# Fitting a minibinder to a DUF1772 protein

A tryptophan sits near one end of a largely hydrophobic patch of helices on our target, a DUF1772 domain-containing protein from Hypocreales. Facing it is a 72-residue minibinder. Every structure and binding outcome here is computed, not measured.

Target sequence, possibly one domain of the protein: MQLSGPSLVAVATGVVGSAWLSGAIMSFSIGGAPAAAAVQHSSAKIWAELYQRGAASMPKFAIGTALAYFVAAYDAYGDGRAWGRYLGAAGLTLSIVPFTLTVMKYTNGLLHEEAKKDASEKDDTSVARVNKLLDHWVTLNFIRGSLPLAGTVLGAFTFLREAL

Starting binder: DDELVRRSFDRLERALDRVLEAAGDMDGDIDRFFEAVARLAEVTAAVALGAKVHPDDPEAAEEIVDRAEELV

Predicted starting complex, target first:
Amino acid sequence: MQLSGPSLVAVATGVVGSAWLSGAIMSFSIGGAPAAAAVQHSSAKIWAELYQRGAASMPKFAIGTALAYFVAAYDAYGDGRAWGRYLGAAGLTLSIVPFTLTVMKYTNGLLHEEAKKDASEKDDTSVARVNKLLDHWVTLNFIRGSLPLAGTVLGAFTFLREAL
Amino acid sequence: DDELVRRSFDRLERALDRVLEAAGDMDGDIDRFFEAVARLAEVTAAVALGAKVHPDDPEAAEEIVDRAEELV
């Protein structure tokens, strides 16, 4: 079965988008948070800046990627193809938001509290506590980034079965 | 089968509309935007699961989608 031009574009956009999103999220674990930890007296404040920038952008990319997967699902339905799998890819991509609001809620909350501390509240104990929180955050964020990657695998695998 | 698909896409469209409405006021209420996106994610996952688990029983798949949306 030959896919239509719009269906090919939708699948390609979704797969590329969710793969890019996974890498963008994981880069905060590979570079962003470790770099914040290296600036020991400002680690939590730097993390809070990273959080705000990610929160302003990553859900928007997830929505755009999900829209592409929705179009792919709609076209698959019209052709009698596996439309539910493209919705699964969309759901995995979007799941970064509920993951953040539930699984990461406690760790994010503690890091935000540390970011509010002024100079009089910062000492060696505070630095050690923030570093421990950032190590945990790095792990959780890596898991969060794997969600759109799983969406990429599902979307690409579904597409390859239809094309081959 | 067609009824399940129509209800599924209708639910996705409604959840997406809520995201778009919240995005228009994102500077004033970013928490509402995040909540709308989370709800869209949950509806999308529920629809996908309903489609997988009950390909031959659209009423059962529809019930899963309905219950998931109610919990969000």
């Amino acid at each position: 079965m030959q896919l239509s031009g719009p269906s090919l574009v939708a699948v390609a956009t979704g797969v590329v988008g969710s793969a890019w999103l996974s890498g963008a999220i994981m880069s905060f674990s590979i570079g962003g948070a470790p770099a914040a930890a290296a600036v020991q007296h400002s680690s939590a404040k730097i993390w809070a800046e990273l959080y705000q920038r990610g929160a302003a952008s990553m859900p928007k990319f997830a929505i755009g990627t999900a829209l592409a997967y929705f179009v792919a699902a709609y076209d698959a339905y019209g052709d009698g193809r596996a439309w539910g799998r493209y919705l699964g890819a969309a759901g995995l991509t979007l799941s970064i938001v509920p993951f953040t609001l539930t699984v990461m809620k406690y760790t994010n909350g503690l890091l935000h509290e540390e970011a509010k501390k002024d100079a009089s509240e910062k000492d060696d104990t505070s630095v050690a506590r923030v570093n421990k929180l950032l190590d945990h955050w790095v792990t959780l964020n890596f898991i969060r980034g794997s969600l759109p990657l799983a969406g990429t695998v599902l979307g690409a695998f579904t597409f390859l079965r239809e094309a081959l | 089968d067609d009824e399940l698909v129509r209800r599924s896409f209708d639910r996705l469209e409604r959840a997406l509309d809520r995201v778009l409405e919240a995005a228009g006021d994102m500077d004033g209420d970013i928490d509402r935007f995040f909540e709308a996106v989370a709800r869209l994610a949950e509806v999308t996952a529920a629809v996908a699961l309903g489609a997988k688990v009950h390909p031959d029983d659209p009423e059962a798949a529809e019930e899963i989608v309905d219950r998931a949306e109610e919990l969000v």

The binder's first helix begins against target L67, F70, Y74, Y77 and W83, among others. Its second runs from target P59 past P98, L94 and L87 to W83. Each candidate is built from the best design so far, the incumbent, and compared with it. All changes are to the binder.

## F33->L, L40->Y and A41->K

For binding, do we keep or toss these changes?

Prediction: Toss; binding worsens sharply.

In the incumbent's second helix, F33 rests on target P59 and I63, L40 on F70 and L94, and A41 on L94 and P98. The candidate cannot be placed reliably. A bulky tyrosine or charged lysine could disrupt this close, oily fit, but we cannot single out one change.

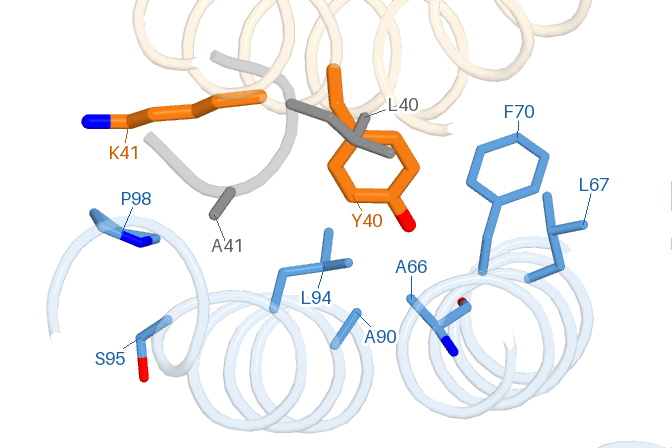
L40->Y and A41->K near target F70, L94 and P98, with old side chains gray, new ones orange and target residues blue. Throughout, dashed lines are the polar contacts of just the one model drawn; only those that persist from model to model count as bonds in the text.

## V65->Y

If V65->Y were built, would it outbind the incumbent?

Prediction: Most likely, and by a wide margin.

Position 65, in the third helix, has no lasting target contact as either residue, so the interface offers no explanation. Perhaps tyrosine steadies the binder's own fold. Y65 is carried forward.

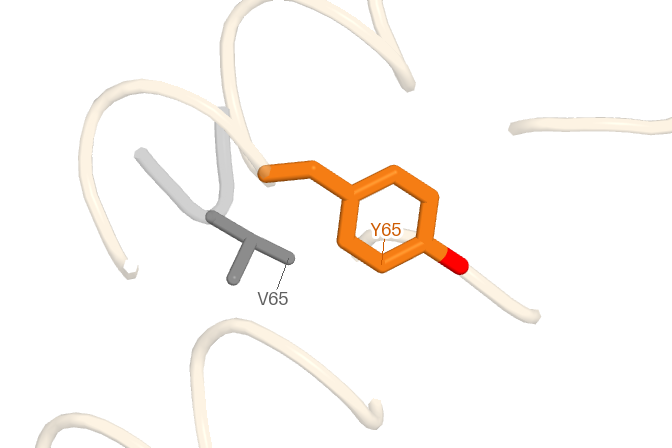
V65->Y, with no target residue close enough to draw.

## V47->L

A quick check on V47->L: gain, loss or wash?

Prediction: A wash.

Valine in the second helix packs against target L87, while leucine only grazes it. Both are hydrophobic, and the exact fit seems unimportant. The incumbent stays.

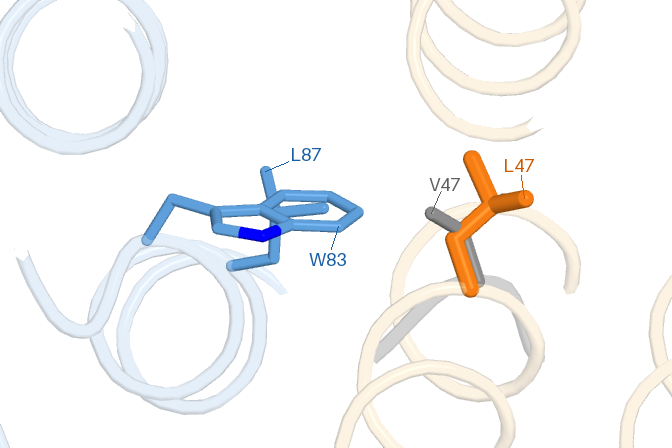
V47->L beside target W83 and L87.

## V5->G, F34->M and V47->L

Is this trio one to keep or toss?

Prediction: Keep; binding improves.

In the first helix, glycine gives up most of valine's contact with target Y77 and W83. In the second, M34 retains only target P59, where phenylalanine also reached A55 and L101, and L47 skims target L87.

Elsewhere, binder L4 now meets target W83, and the backbones of binder D2 and R6 hydrogen-bond to target Y77, replacing D2's earlier bond. Binder L12 loses target L87, and binder F33 loses target P59. Removing the valine may let the helix settle differently, but no single change earns the credit. All three enter the incumbent.

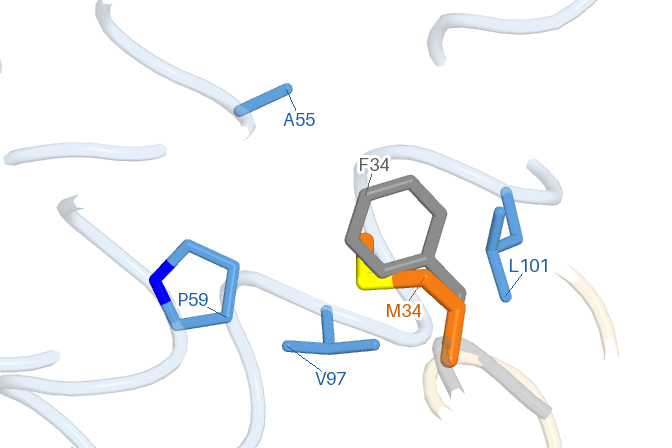
F34->M near target A55, P59, V97 and L101.

## G5->Y, V19->A and A38->H

Would a binder carrying these three beat the incumbent?

Prediction: Probably not; it would fall far short.

Beforehand, G5 brushes target Y77 and W83, V19 brushes target I63, and A38 sits against target P98. Afterward, no dependable binding arrangement emerges. New rings at positions 5 and 38 might crowd the interface, though their effects cannot be separated from the trimming of V19.

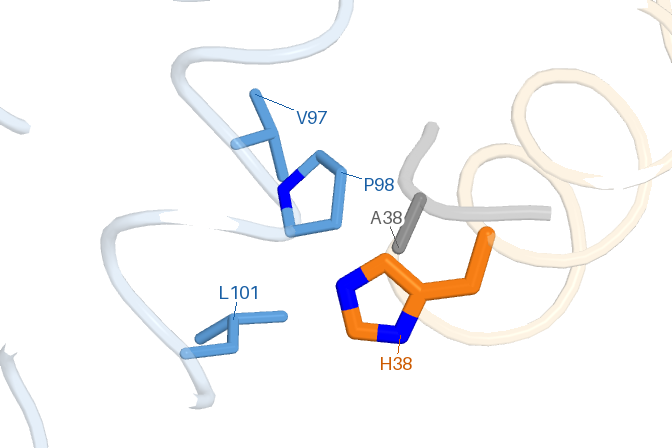
A38->H, overlaid on the earlier design's pose, near target V97, P98 and L101.

## F9->H

Does F9->H bring a gain, a loss or neither?

Prediction: A large loss.

From the first helix, F9 nestles among target A73, Y74, Y77 and W83. Histidine holds none of these contacts, and binder R6 loses its backbone bond to target Y77. This aromatic pocket apparently needs more hydrophobic surface than a smaller, polar ring supplies.

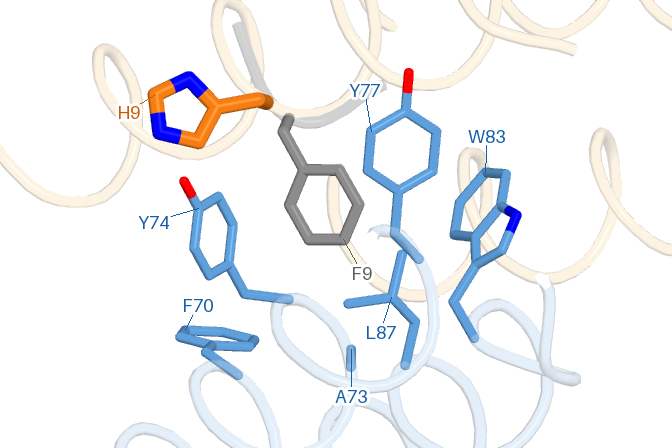
F9->H among target A73, Y74, Y77 and W83.

## D2->S

Should we keep D2->S or toss it?

Prediction: Either; binding is essentially unaffected.

Both residues hydrogen-bond to target Y77 through the binder's backbone, which probably explains why the side chain matters little. D2 remains.

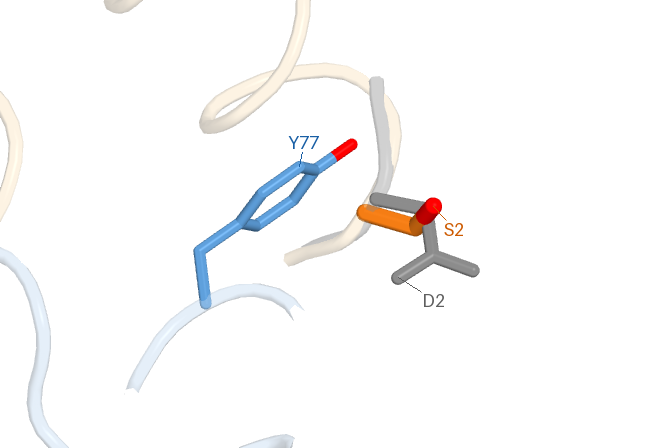
D2->S beside target Y77.

## F9->A

Suppose we build F9->A: does it bind better than the incumbent?

Prediction: Probably not; it falls short.

Alanine likewise loses target A73, Y74, Y77 and W83, along with the bond from binder R6. A methyl group presumably cannot fill the pocket. Histidine's steeper penalty may reflect the added cost of placing polar atoms there.

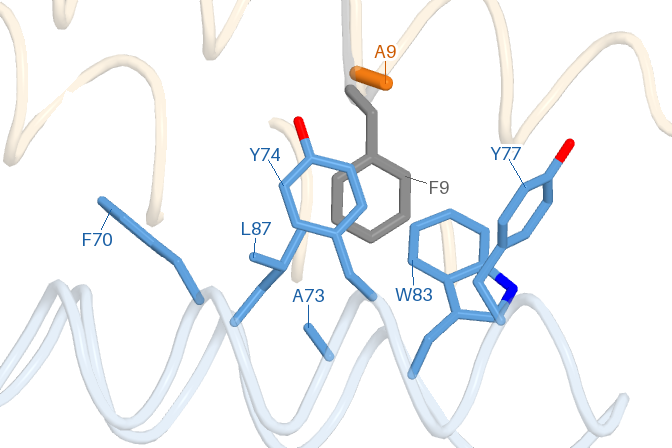
F9->A among target A73, Y74, Y77 and W83.

## M34->W

Where does M34->W land: gain, loss or wash?

Prediction: A wash.

Methionine touches target P59. Tryptophan spreads across target A55, P59, V97, T100 and L101, and hydrogen-bonds to the backbone of A55. A broader footprint need not mean stronger predicted binding, and the contacts do not tell us why. M34 stays.

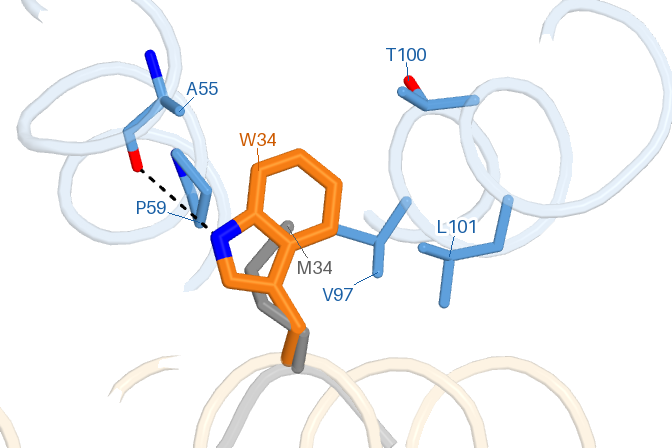
M34->W near target A55, P59, V97, T100 and L101.

## E42->G

Keep or toss E42->G?

Prediction: Toss; binding weakens.

Glutamate has only a glancing contact with target P98, and glycine has none that persists. That seems little to lose. Glycine's flexibility may instead loosen the second helix, which carries much of the interface.

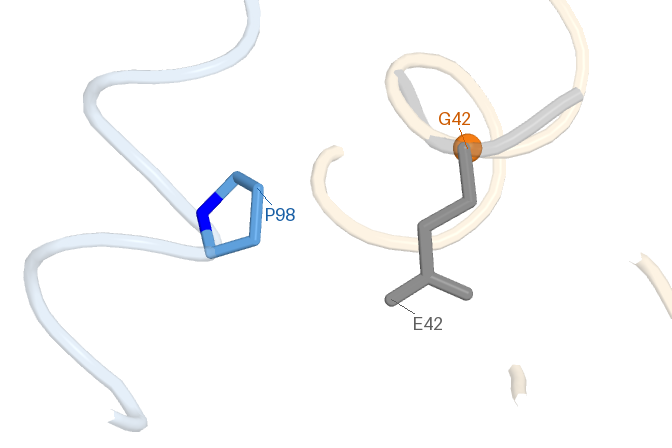
E42->G near target P98.

## R11->L

Would an R11->L variant outdo the incumbent at binding?

Prediction: Most likely, yes.

Neither side chain at this first-helix position steadily touches the target, and binder loop residue M26 actually loses target K60. The contacts leave the gain unexplained, although leucine might improve packing within the binder. L11 joins the incumbent.

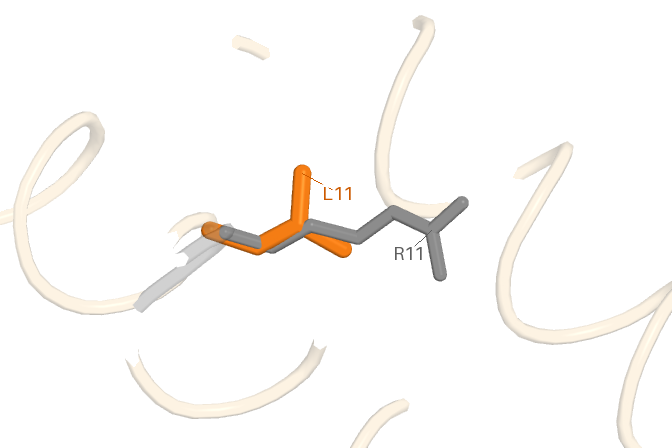
R11->L, with no target residue within drawing distance.

## A38->K

What about A38->K: ahead, behind or level?

Prediction: Level.

Lysine preserves alanine's contact with target P98 and adds target L101. Its hydrocarbon stem can plausibly lie along them while the charged tip reaches water. We retain A38.

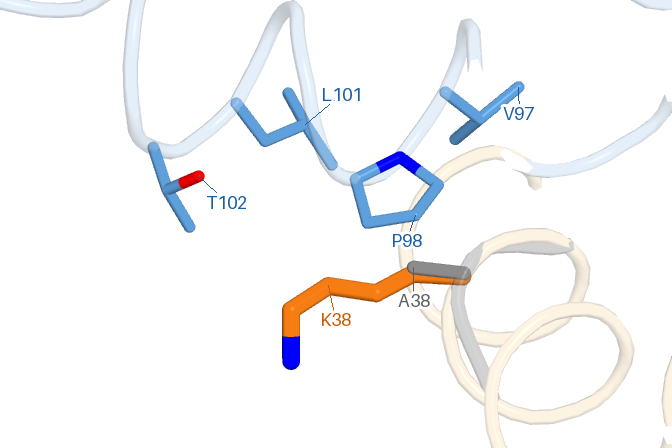
A38->K near target V97, P98, L101 and T102.

## L12->R

Is L12->R a keeper for binding?

Prediction: Toss it; binding becomes much worse.

L12, in the first helix, lies against target F70. With arginine, the model finds no convincing placement for the binder. The likely trouble is a long, charged side chain forced into hydrophobic surroundings.

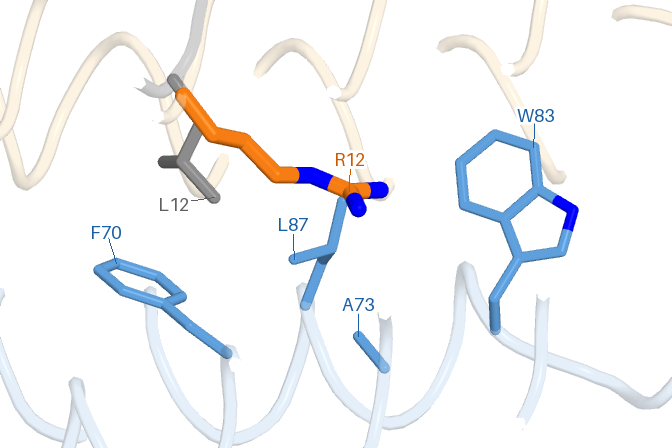
L12->R, overlaid on the earlier design's pose, near target F70, A73, W83 and L87.

## K52->R

If we made K52->R, would it overtake the incumbent?

Prediction: Probably not; they would be even.

Late in the second helix, neither residue engages the target consistently, and the positive charge is preserved. K52 stays.

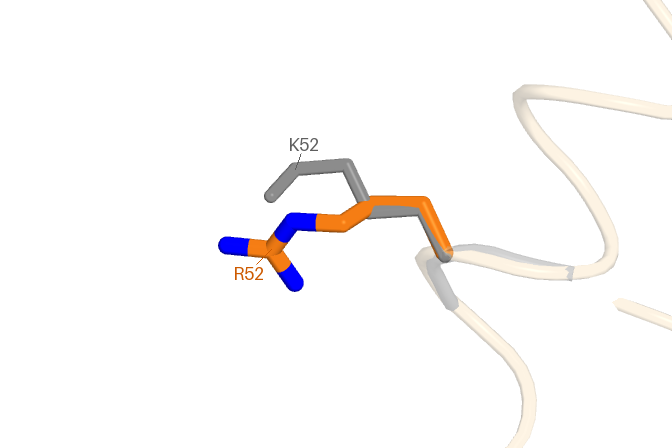
K52->R, with no target residue near enough to show.

## G5->V, M34->F and L47->V

Do these three add up to a gain, a loss or a wash?

Prediction: A wash.

V5 again packs against target Y77 and W83, F34 reaches target A55 and L101 as well as P59, and V47 only grazes target L87. Binder D2 recovers its original bond to target Y77, and binder M26 regains target K60. However, both backbone bonds to target Y77 disappear, as does binder F9's contact with it.

This reverses the trio we accepted earlier, yet with L11 present there is no clear predicted cost. Its advantage may be modest or depend on context. The incumbent keeps G5, M34 and L47.

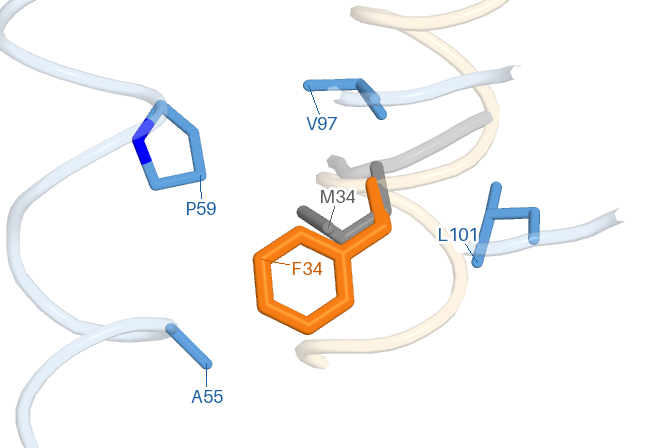
M34->F near target A55, P59, V97 and L101.

## R39->K

Do we keep R39->K or let it go?

Prediction: Either; binding hardly moves.

This second-helix position has no sustained target contact before or after, and both residues are positive and favor helices. R39 remains.

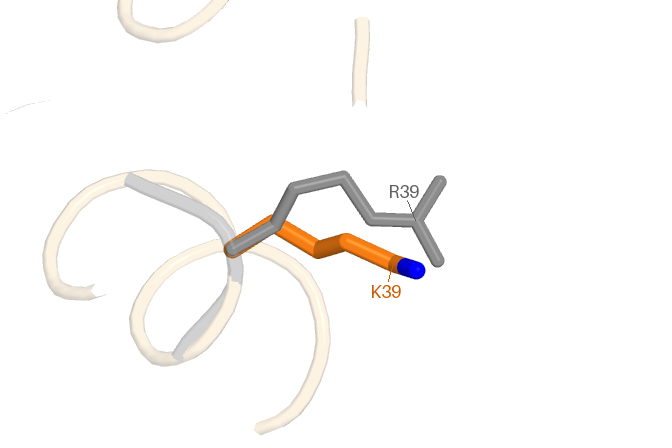
R39->K, with no target residue in drawing range.

## V53->I

Would V53->I bind more tightly than the incumbent?

Prediction: Probably not; expect a tie.

Isoleucine adds a carbon to a similarly branched side chain at the end of the second helix. Neither residue maintains contact with the target, and V53 stays.

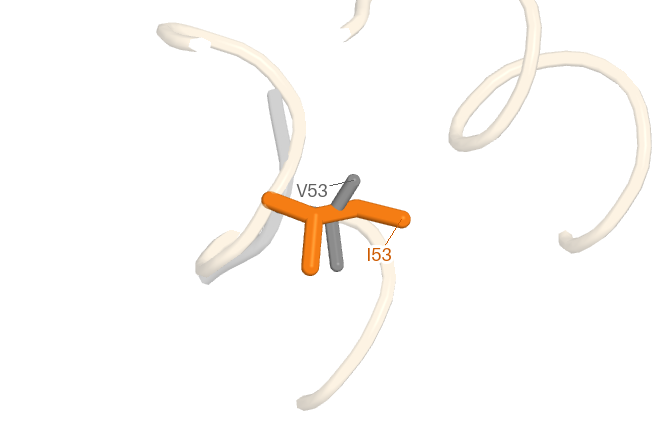
V53->I, with no nearby target residue to draw.

## R6->I, F9->L and A48->E

Taken together, are these a gain, a loss or a wash?

Prediction: A heavy loss.

In the incumbent, R6's backbone bonds to target Y77, F9 occupies the aromatic pocket, and A48 meets target L87. The candidate has no trustworthy bound position. Losing the ring fits what we have seen at position 9, and glutamate is an awkward partner for leucine, but no change is isolated here.

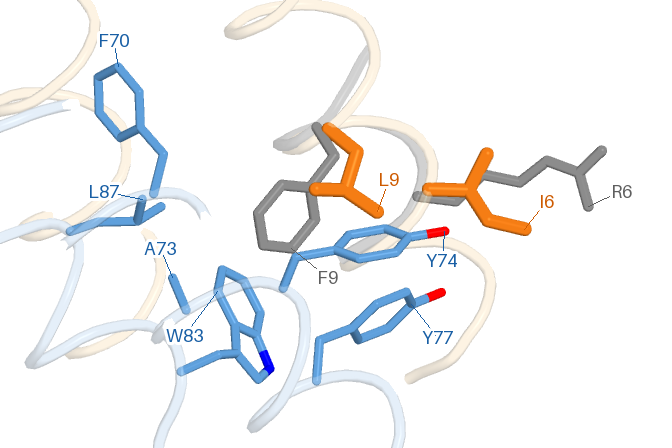
F9->L and R6->I, overlaid on the earlier design's pose, near target A73, Y74, Y77 and W83.

## E3->D

For binding, is E3->D worth keeping?

Prediction: It can go either way; binding is about unchanged.

Glutamate makes no regular target contact, whereas the shorter aspartate hydrogen-bonds to target Y77. At the helix's exposed start, that bond may simply replace one to water. E3 stays.

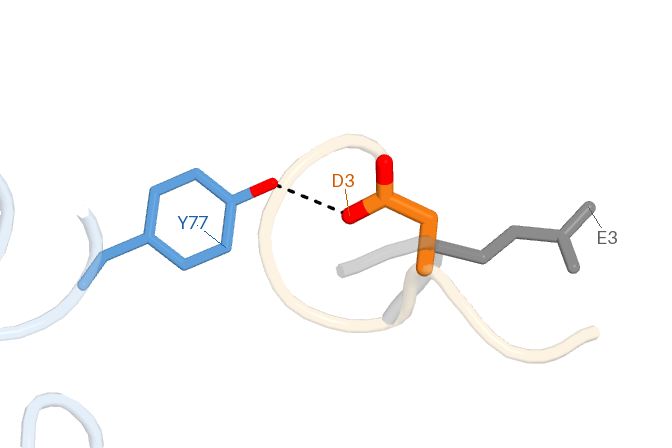
E3->D beside target Y77.

## What this target wants

The best design overall carries V5->G, R11->L, F34->M, V47->L and V65->Y. It is predicted to bind far better than the start, with a confidently modelled interface.

Final binder: DDELGRRSFDLLERALDRVLEAAGDMDGDIDRFMEAVARLAEVTAALALGAKVHPDDPEAAEEIYDRAEELV

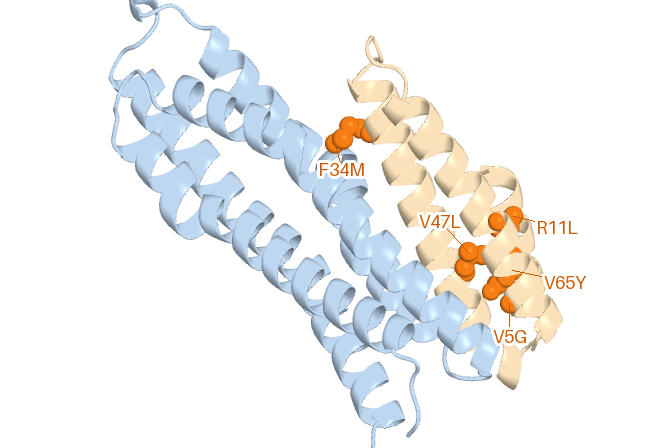
The whole final complex, with the target pale blue, the binder pale orange and side chains that differ from the start as orange spheres.

The predictions favor two helices presenting a largely hydrophobic face. On the first, the strongest evidence supports binder F9 in the pocket of target A73, Y74, Y77 and W83, and binder L12 against target F70. Binder L16 covers target L67, while backbone hydrogen bonds engage target Y77.

On the second, binder F33, V37 and L40 cover target I63, V97, F70 and L94, while the smaller A41, T44, A48 and A51 fit closely from target P98 to W83. None is varied alone, so their support comes mainly from the modelled contacts. Binder positions 34 and 47 accept several hydrophobic residues, and 38 accepts alanine or lysine.

The predictions also favor binder Y65 and L11, although neither steadily touches the target. They argue against a small or polar residue at 9, arginine at 12 and glycine at 42, and suggest caution with added bulk or charge in the close-packed center.